Antibody Fv replacements against an Enterococcus DUF2969 protein

The target was a DUF2969 domain-containing protein from Enterococcus, possibly just one domain of it. The site lay mainly across strands and their connecting loops, with a helix at one edge. All structures and binding outcomes here came from computation, not measurement.

Target sequence: MSKKNKDIEVRIEEEQQKVDGQQVIITKLLIGKKEIGRIVPKDSKKFTLEMNSENTGTVKSVEEGIETIIRQWNLAE

Starting Fv: VH: EVQLVESGGGLIQPGGSLRLSCVVSGFTVSNNLMSWIRQAPGKGLEWVSVITYVGSTYYADSVKGRFTISRDSSQNTLYLQMNSLRAEDTAVYYCARLYPDDNAWGQGTLVTVSS VL: DIQMTQSPSPLSASVGDRVTITCQASQDIDDNLNWYQQKPGKAPKLLIHDASSLQAGVPSRFSGSGSGTDFTFTISSLQPEDIATYYCQQNKKLPWTFGGGTKVEIK

The two are predicted to dock like this:
Amino acid sequence: MSKKNKDIEVRIEEEQQKVDGQQVIITKLLIGKKEIGRIVPKDSKKFTLEMNSENTGTVKSVEEGIETIIRQWNLAE
Amino acid sequence: EVQLVESGGGLIQPGGSLRLSCVVSGFTVSNNLMSWIRQAPGKGLEWVSVITYVGSTYYADSVKGRFTISRDSSQNTLYLQMNSLRAEDTAVYYCARLYPDDNAWGQGTLVTVSS
Amino acid sequence: DIQMTQSPSPLSASVGDRVTITCQASQDIDDNLNWYQQKPGKAPKLLIHDASSLQAGVPSRFSGSGSGTDFTFTISSLQPEDIATYYCQQNKKLPWTFGGGTKVEIK
């Protein structure tokens, strides 16, 4: 049985990374030392979501990306 | 139709405070890496501060502890709160998005710190 | 912090000349080097990113090269509208520092 989000502490880390030849800041979501997803800028309006090293969608904000990754991680439990 | 418009510059005494604003249109401030860059009269460009997508903030050593970058997503506005101002803070202050695909700068606002 | 050293400054040249500006980083920044043009009273304009990648709409007479610590910016045939100050900037590591600038003048 998966825990409610209240019982799981997701950490945010930021990392500067080159994507498509440009330096951007990647937003990583972690539980403990495990990365459960990351949010990668696609352009000035959109972000790509990655979970398990796979593109799992596009969102319009980092906040939406955080919510989406947490929701998807909870459902996969 | 991207626009960045700085305001809030002016003449202030040493030790004073000012808040700069950068009103943005054409993109969402919180979805972008937003920076302040300054240029003292007749001098080069100096990176001052950046705020990231999640709101983490970074500062040049010359302004740490005195300046605070922030944003208001509902007003689509970037801010720079400048406290304990010194003569060496005299500069034109630019707000900018430094992402190469959509690099964009405002026209700047002048801050003069003088007795 | 990564220091960026530009030379020469200033630079005088004639219309039609080949202009070369160099930029040296205090540590290896791979190709994470940008070039900006600034005309008097205007905001800087990004010309080149990633050492050699030209921004859209930038004339082909502008070029950049280099990696590691040594970088070169070239105007193959100087035009009157290219009179400006040119800055390099590294974005390998925060803070994203600028070079001191090179003012290009007509002699």

Numbering is sequential along each chain and follows no antibody scheme. Binder residues are marked VH or VL, and unmarked residues belong to the target. Each mutant was made from, and compared with, the best design so far, called the template.

VL D31S replaced a CDR-L1 aspartate that formed a salt bridge with Lys18. The mutant was predicted to bind more strongly and became the template. The serine hydrogen-bonded to Lys18 instead. The contacts did not explain why this was preferable, though easing the crowding of negative charge around VL Asp50 was one possibility.

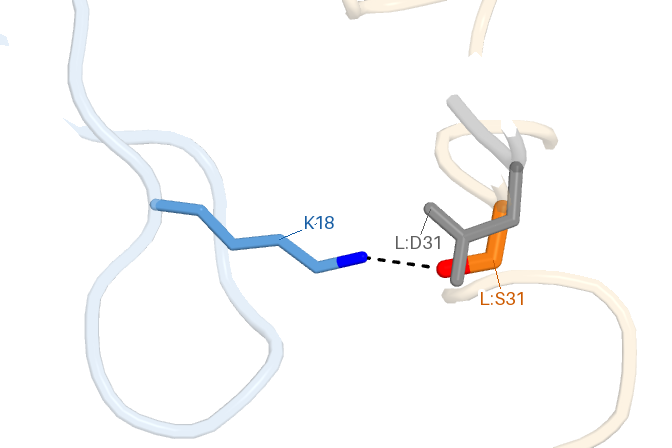
VL D31S beside Lys18, with the old side chain gray, the new one orange and the target blue. Each close-up shows one of several predicted models, with close polar atoms joined by dashes; a bond that most other predictions lack is treated as absent in the text.

VH N32Y was paired with VL K93R. VH Asn32 had hydrogen-bonded to the Ser44 backbone, while VL Lys93 only grazed Gln16. With both applied, predicted binding was reduced, and the template stayed. The tyrosine kept the bond and packed against Ser44, and the arginine remained peripheral. VL Trp96 lost its hydrogen bond to Gln16, which may have accounted for the drop.

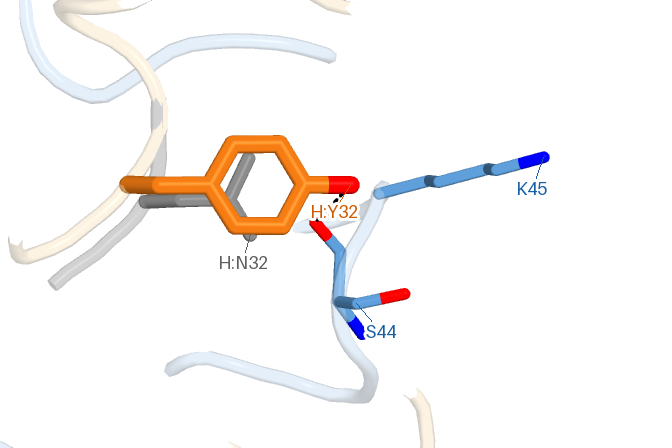
VH N32Y with Ser44 and Lys45.

VH Y99W and VL N32D came together. VH Tyr99, in CDR-H3, had rested on Val24, and VL Asn32 had hydrogen-bonded to Lys18 and Gln23. The pair was expected to improve binding, and both were carried forward. The tryptophan spread over Gln22, Val24, Pro41, Lys42 and Asp43, hydrogen-bonding to Gln22. The aspartate kept the Gln23 bond and formed a salt bridge with Lys18. Broader ring coverage and better charge pairing could each have helped.

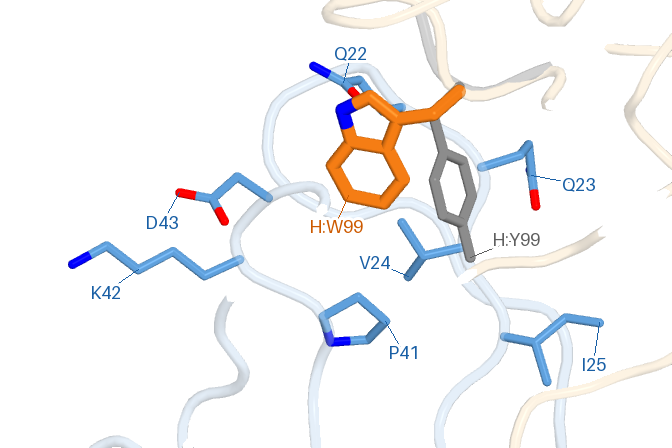
VH Y99W with Gln22, Gln23, Val24, Ile25, Pro41, Lys42 and Asp43.

VH L33F and VL D50G altered a leucine lying against Ile25 and a CDR-L2 aspartate that paired with Lys18 and touched Gly21. This mutant was predicted to bind far less strongly and was dropped. The phenylalanine still met Ile25, but the glycine made no lasting contact, and VH Trp99 left Gln22, Pro41 and Lys42. The missing salt bridge was a likely cause, although the bulkier ring could also have disturbed the fit.

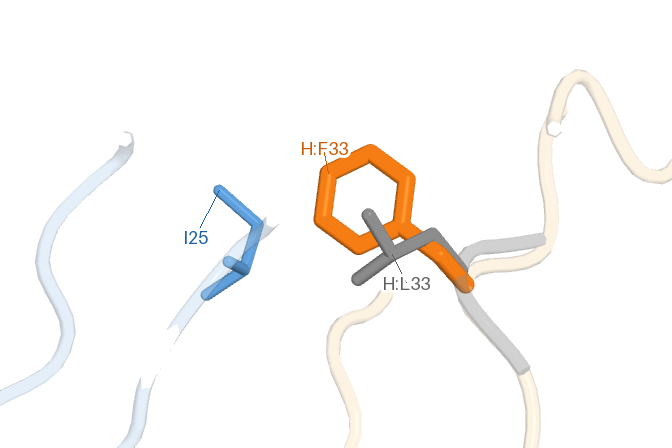
VH L33F with Ile25.

VH D102E was combined with the reversion VL S31D. VH Asp102 had hydrogen-bonded to Ser44, and VL Ser31 to Lys18. Modelled binding was reduced, so neither was kept. The longer glutamate retained Ser44 but approached Asp43, where like charges may have repelled. VL Asp31 regained its salt bridge, while VL Asp32 stopped packing on Lys18 and VH Trp99 lost Gln22 and Asp43.

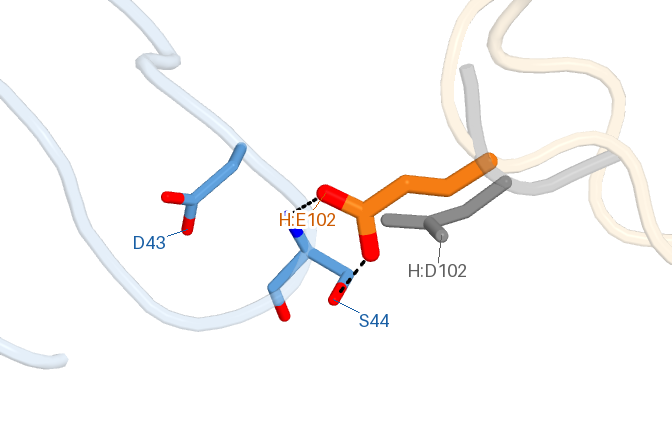
VH D102E with Asp43 and Ser44.

VH P100A replaced a proline that leaned on Gln22. It was expected to leave binding about as it was, and the proline stayed. The alanine also touched Gln22 and added a hydrogen bond through its backbone, suggesting that a small neutral residue sufficed in this template.

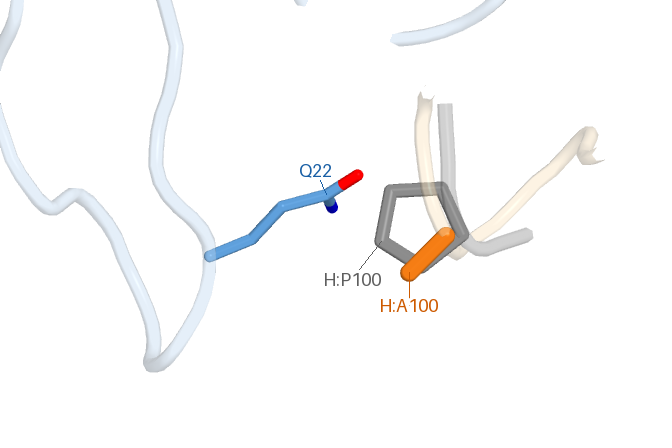
VH P100A with Gln22.

VH T52Y and VH V54I both lay in CDR-H2. Both old residues had packed on Glu14, and the threonine also hydrogen-bonded to it. The mutant was predicted to bind far more strongly and became the template. The tyrosine covered Glu14 and Ile25, and the isoleucine reached Ile12 as well as Glu14. The backbones of VH Tyr53, Ile54 and Ser56 now hydrogen-bonded to Glu14, while VH Trp99 shifted from Gln22, Pro41 and Lys42 toward Gln16. The larger side chains probably covered the hydrophobic strand surface better and seated the loop around the glutamate, but their separate shares were unknown.

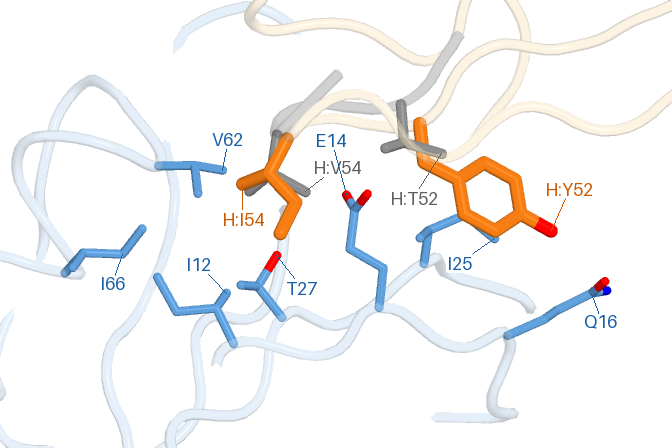
VH T52Y and V54I with Ile12, Glu14, Gln16, Ile25, Thr27, Val62 and Ile66.

VH F27H and VL L94Y changed a phenylalanine with no persistent target contact and a leucine that just brushed Gln16. With these applied, predicted binding fell, and the template stood. The histidine reached Lys45 and the tyrosine stayed marginal. VH Asn31 lost its packing on Phe47, VH Asn32 its packing on Ser44, and VH Trp99 moved off Gln16 toward Pro41, Asp43 and Ser44. The phenylalanine may have been supporting CDR-H1 from within.

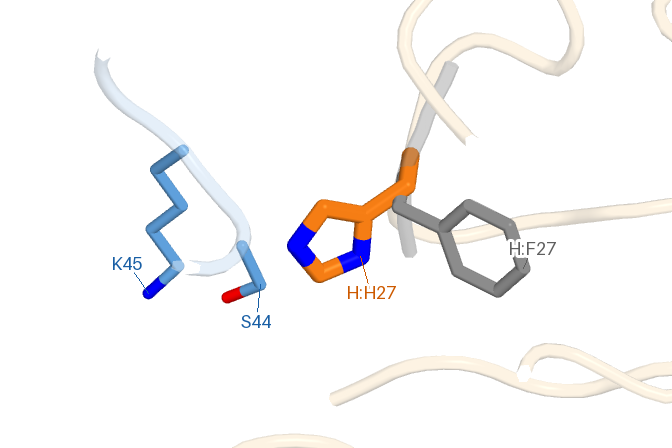
VH F27H with Ser44 and Lys45.

VH G26T accompanied VH D101S. The glycine had skimmed Lys45, and the aspartate had hydrogen-bonded to Ser44 while sitting close to the like charge of Asp43. The pair was expected to leave binding much the same and was not adopted. The threonine made no stable contact, and the serine kept the bond to the Ser44 backbone. Relief from repulsion may have offset lost bonds, including that from VL His49 to Gln22.

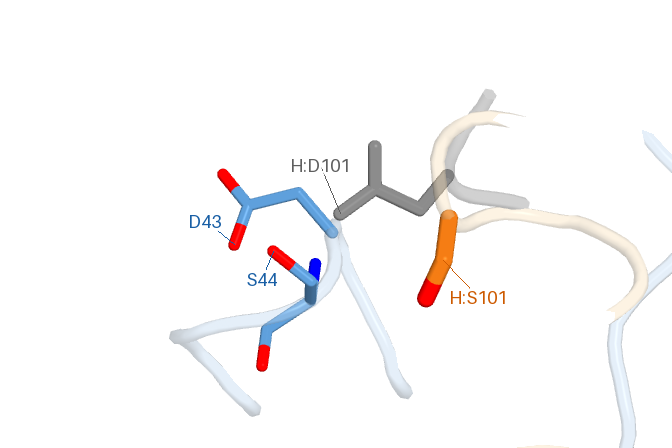
VH D101S with Asp43 and Ser44.

VH Y53K came with VL K92H. The tyrosine had packed among Ile25, Pro41, Phe47 and Val62, and the VL Lys92 backbone had hydrogen-bonded to Gln16. The mutant was predicted to bind far less strongly and was discarded. It could not be placed reliably on the target. A charged side chain in that hydrophobic patch seemed the likelier problem, though it was not tested alone.

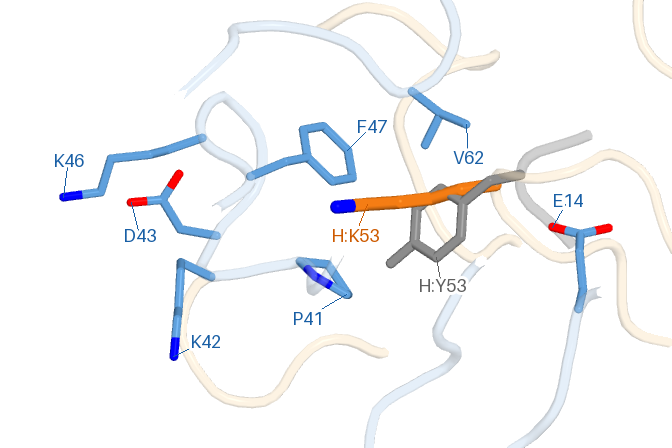
VH Y53K laid onto the template's pose, with Glu14, Pro41, Phe47 and Val62 among the target residues drawn.

VH Y52K and VL D50V replaced the ring over Glu14 and Ile25 and an aspartate paired with Lys18. With both in place, computed binding was greatly reduced, and neither was retained. The lysine touched Glu14 without forming a salt bridge and missed Ile25, and the valine only grazed Gly21 and Gln22. The VH Ser56 backbone also lost its bond to Glu14. Losing the ring, the charge pair or both could have been responsible.

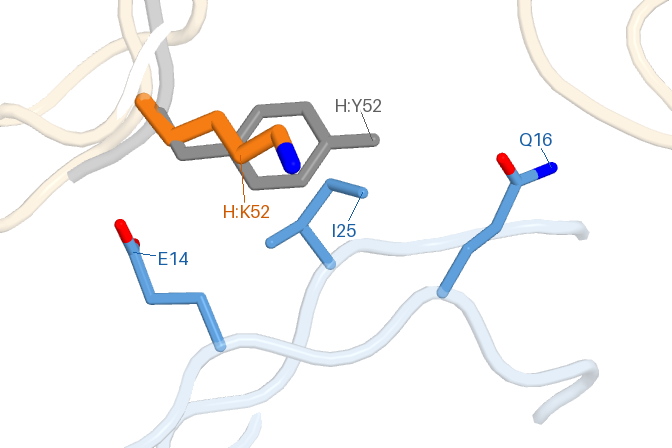
VH Y52K with Glu14, Gln16 and Ile25.

VH P100E changed the proline, which in this template touched Gln22, Val24, Pro41 and Lys42. It was expected to weaken binding and was set aside. The glutamate met only Gln22, and neighbouring contacts rearranged. Since alanine had been tolerated earlier, length or charge was probably more to blame than the absence of the proline ring.

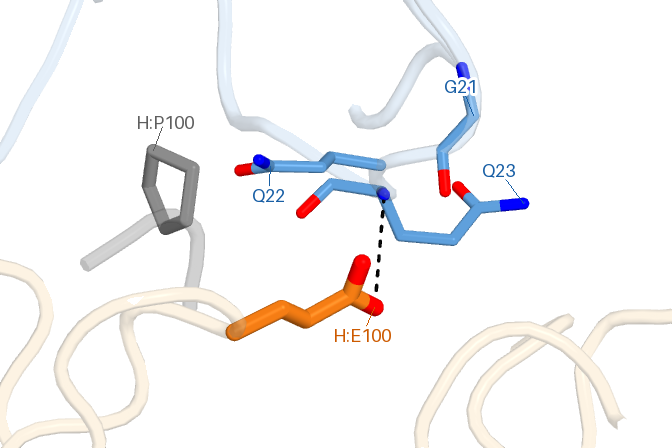
VH P100E with Gly21, Gln22 and Gln23, the template laid onto the mutant's pose.

VH D101G and VL S31T replaced the hydrogen-bond partners of Ser44 and Lys18, respectively. The mutant was predicted to bind about as strongly, leaving the template unchanged. The threonine preserved the Lys18 bond, while the glycine gave up both Ser44 and the close approach to Asp43. Again, the benefit and cost of the aspartate may have roughly cancelled.

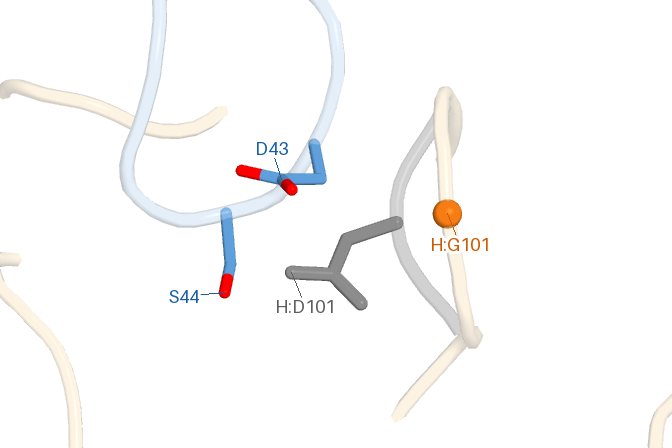
VH D101G with Asp43 and Ser44.

VH I54N was joined by VH Y58R. The isoleucine had lain against Ile12 and Glu14, whereas the tyrosine had no regular target contact. With these applied, predicted binding dropped sharply, and the mutant was rejected. No dependable pose emerged. A polar amide was probably a poor partner for Ile12, but an indirect effect of the arginine could not be excluded.

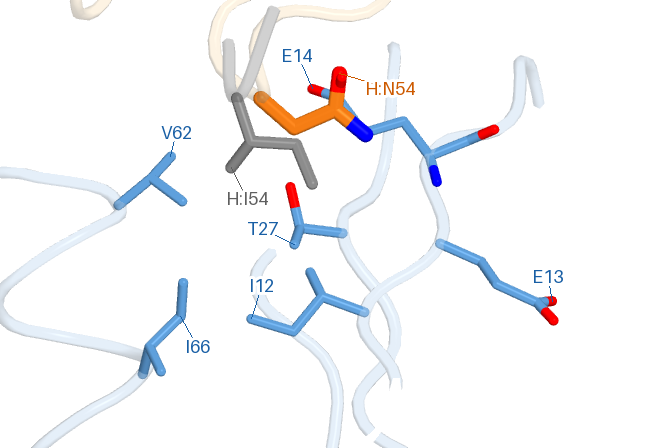
VH I54N laid onto the template's pose, with Ile12, Glu13, Glu14, Thr27, Val62 and Ile66.

VH Y53V and VL N91Y changed the ring in the Phe47 patch and an asparagine that packed on Gln23 and bonded to Gln16 through its backbone. They were expected to weaken binding greatly and were not kept. The pose was too uncertain to assign contacts. Valine may have been too short to span the patch, or the new tyrosine too bulky beside Gln23.

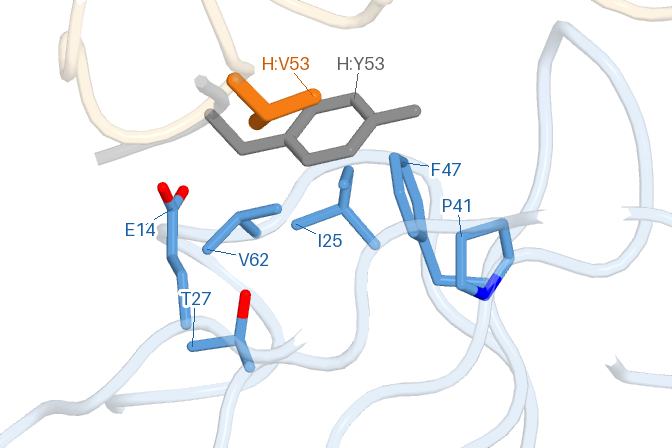
VH Y53V with Glu14, Ile25, Thr27, Pro41, Phe47 and Val62.

VH N31V was tried with VH D101S. The asparagine had touched Phe47 and Ser61 and hydrogen-bonded to the Lys60 backbone, and the aspartate had contacted Asp43 and Ser44. This mutant was predicted to bind about equally well, so the template remained. The valine kept the packing without the hydrogen bond, the serine held Ser44, and VH Ile54 gained Val62. The Lys60 bond therefore appeared dispensable.

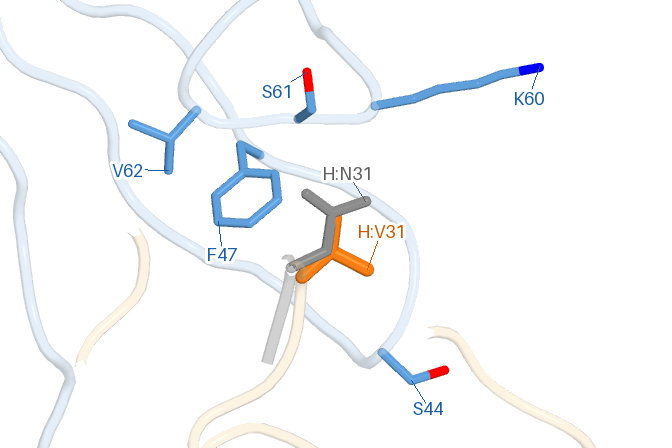
VH N31V with Ser44, Phe47, Lys60, Ser61 and Val62.

VH N32S and VL N91H replaced asparagines that contacted Ser44 and the Gln16 and Gln23 pair, respectively. With both applied, modelled binding was maintained, and neither was taken up. The histidine reproduced the old contacts. The serine scarcely reached Ser44, but VH Asn31 took over there, perhaps compensating for this and for some loosening around Lys18.

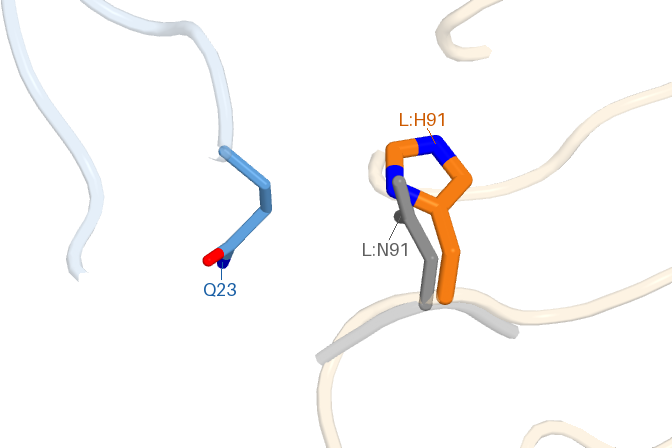
VL N91H with Gln23.

The best design overall carried VH T52Y, V54I and Y99W with VL D31S and N32D. It had a confidently modelled interface and was predicted to bind far more strongly than the starting Fv.

Final Fv: VH: EVQLVESGGGLIQPGGSLRLSCVVSGFTVSNNLMSWIRQAPGKGLEWVSVIYYIGSTYYADSVKGRFTISRDSSQNTLYLQMNSLRAEDTAVYYCARLWPDDNAWGQGTLVTVSS VL: DIQMTQSPSPLSASVGDRVTITCQASQDIDSDLNWYQQKPGKAPKLLIHDASSLQAGVPSRFSGSGSGTDFTFTISSLQPEDIATYYCQQNKKLPWTFGGGTKVEIK

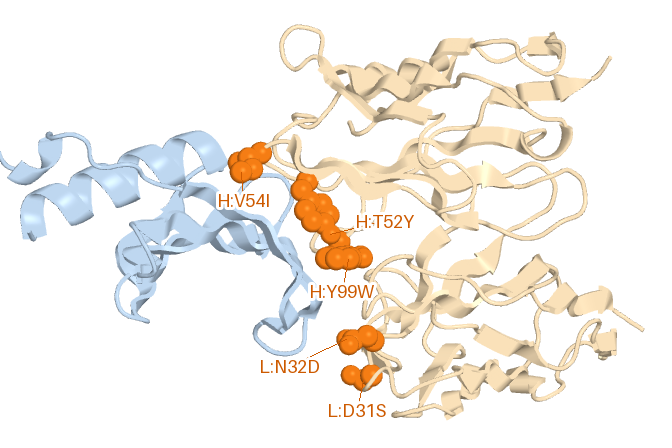
The final complex, with the target pale blue, the binder pale orange and the side chains that differ from the start as orange spheres.

Taken together, the predictions favored large aromatic and hydrophobic side chains on the strands: VH Tyr52 over Ile25, VH Tyr53 between Ile25, Pro41, Phe47 and Val62, VH Ile54 against Ile12, and VH Trp99 across Gln16 and Gln23 to Ile25. Glu14 was held by the CDR-H2 backbone and VH Ser56, and Gln16 by CDR-L3. Around Lys18, they favored aspartates at VL positions 32 and 50 with a small hydroxyl residue at 31. VH position 100 suited a compact neutral residue, while VH positions 31 and 101 were tolerant. They disfavored glutamate at VH position 100 and, on the evidence of paired replacements only, lysine at VH 52 or 53, valine at VH 53, asparagine at VH 54, a longer acid near Asp43, and removal of VL Asp50.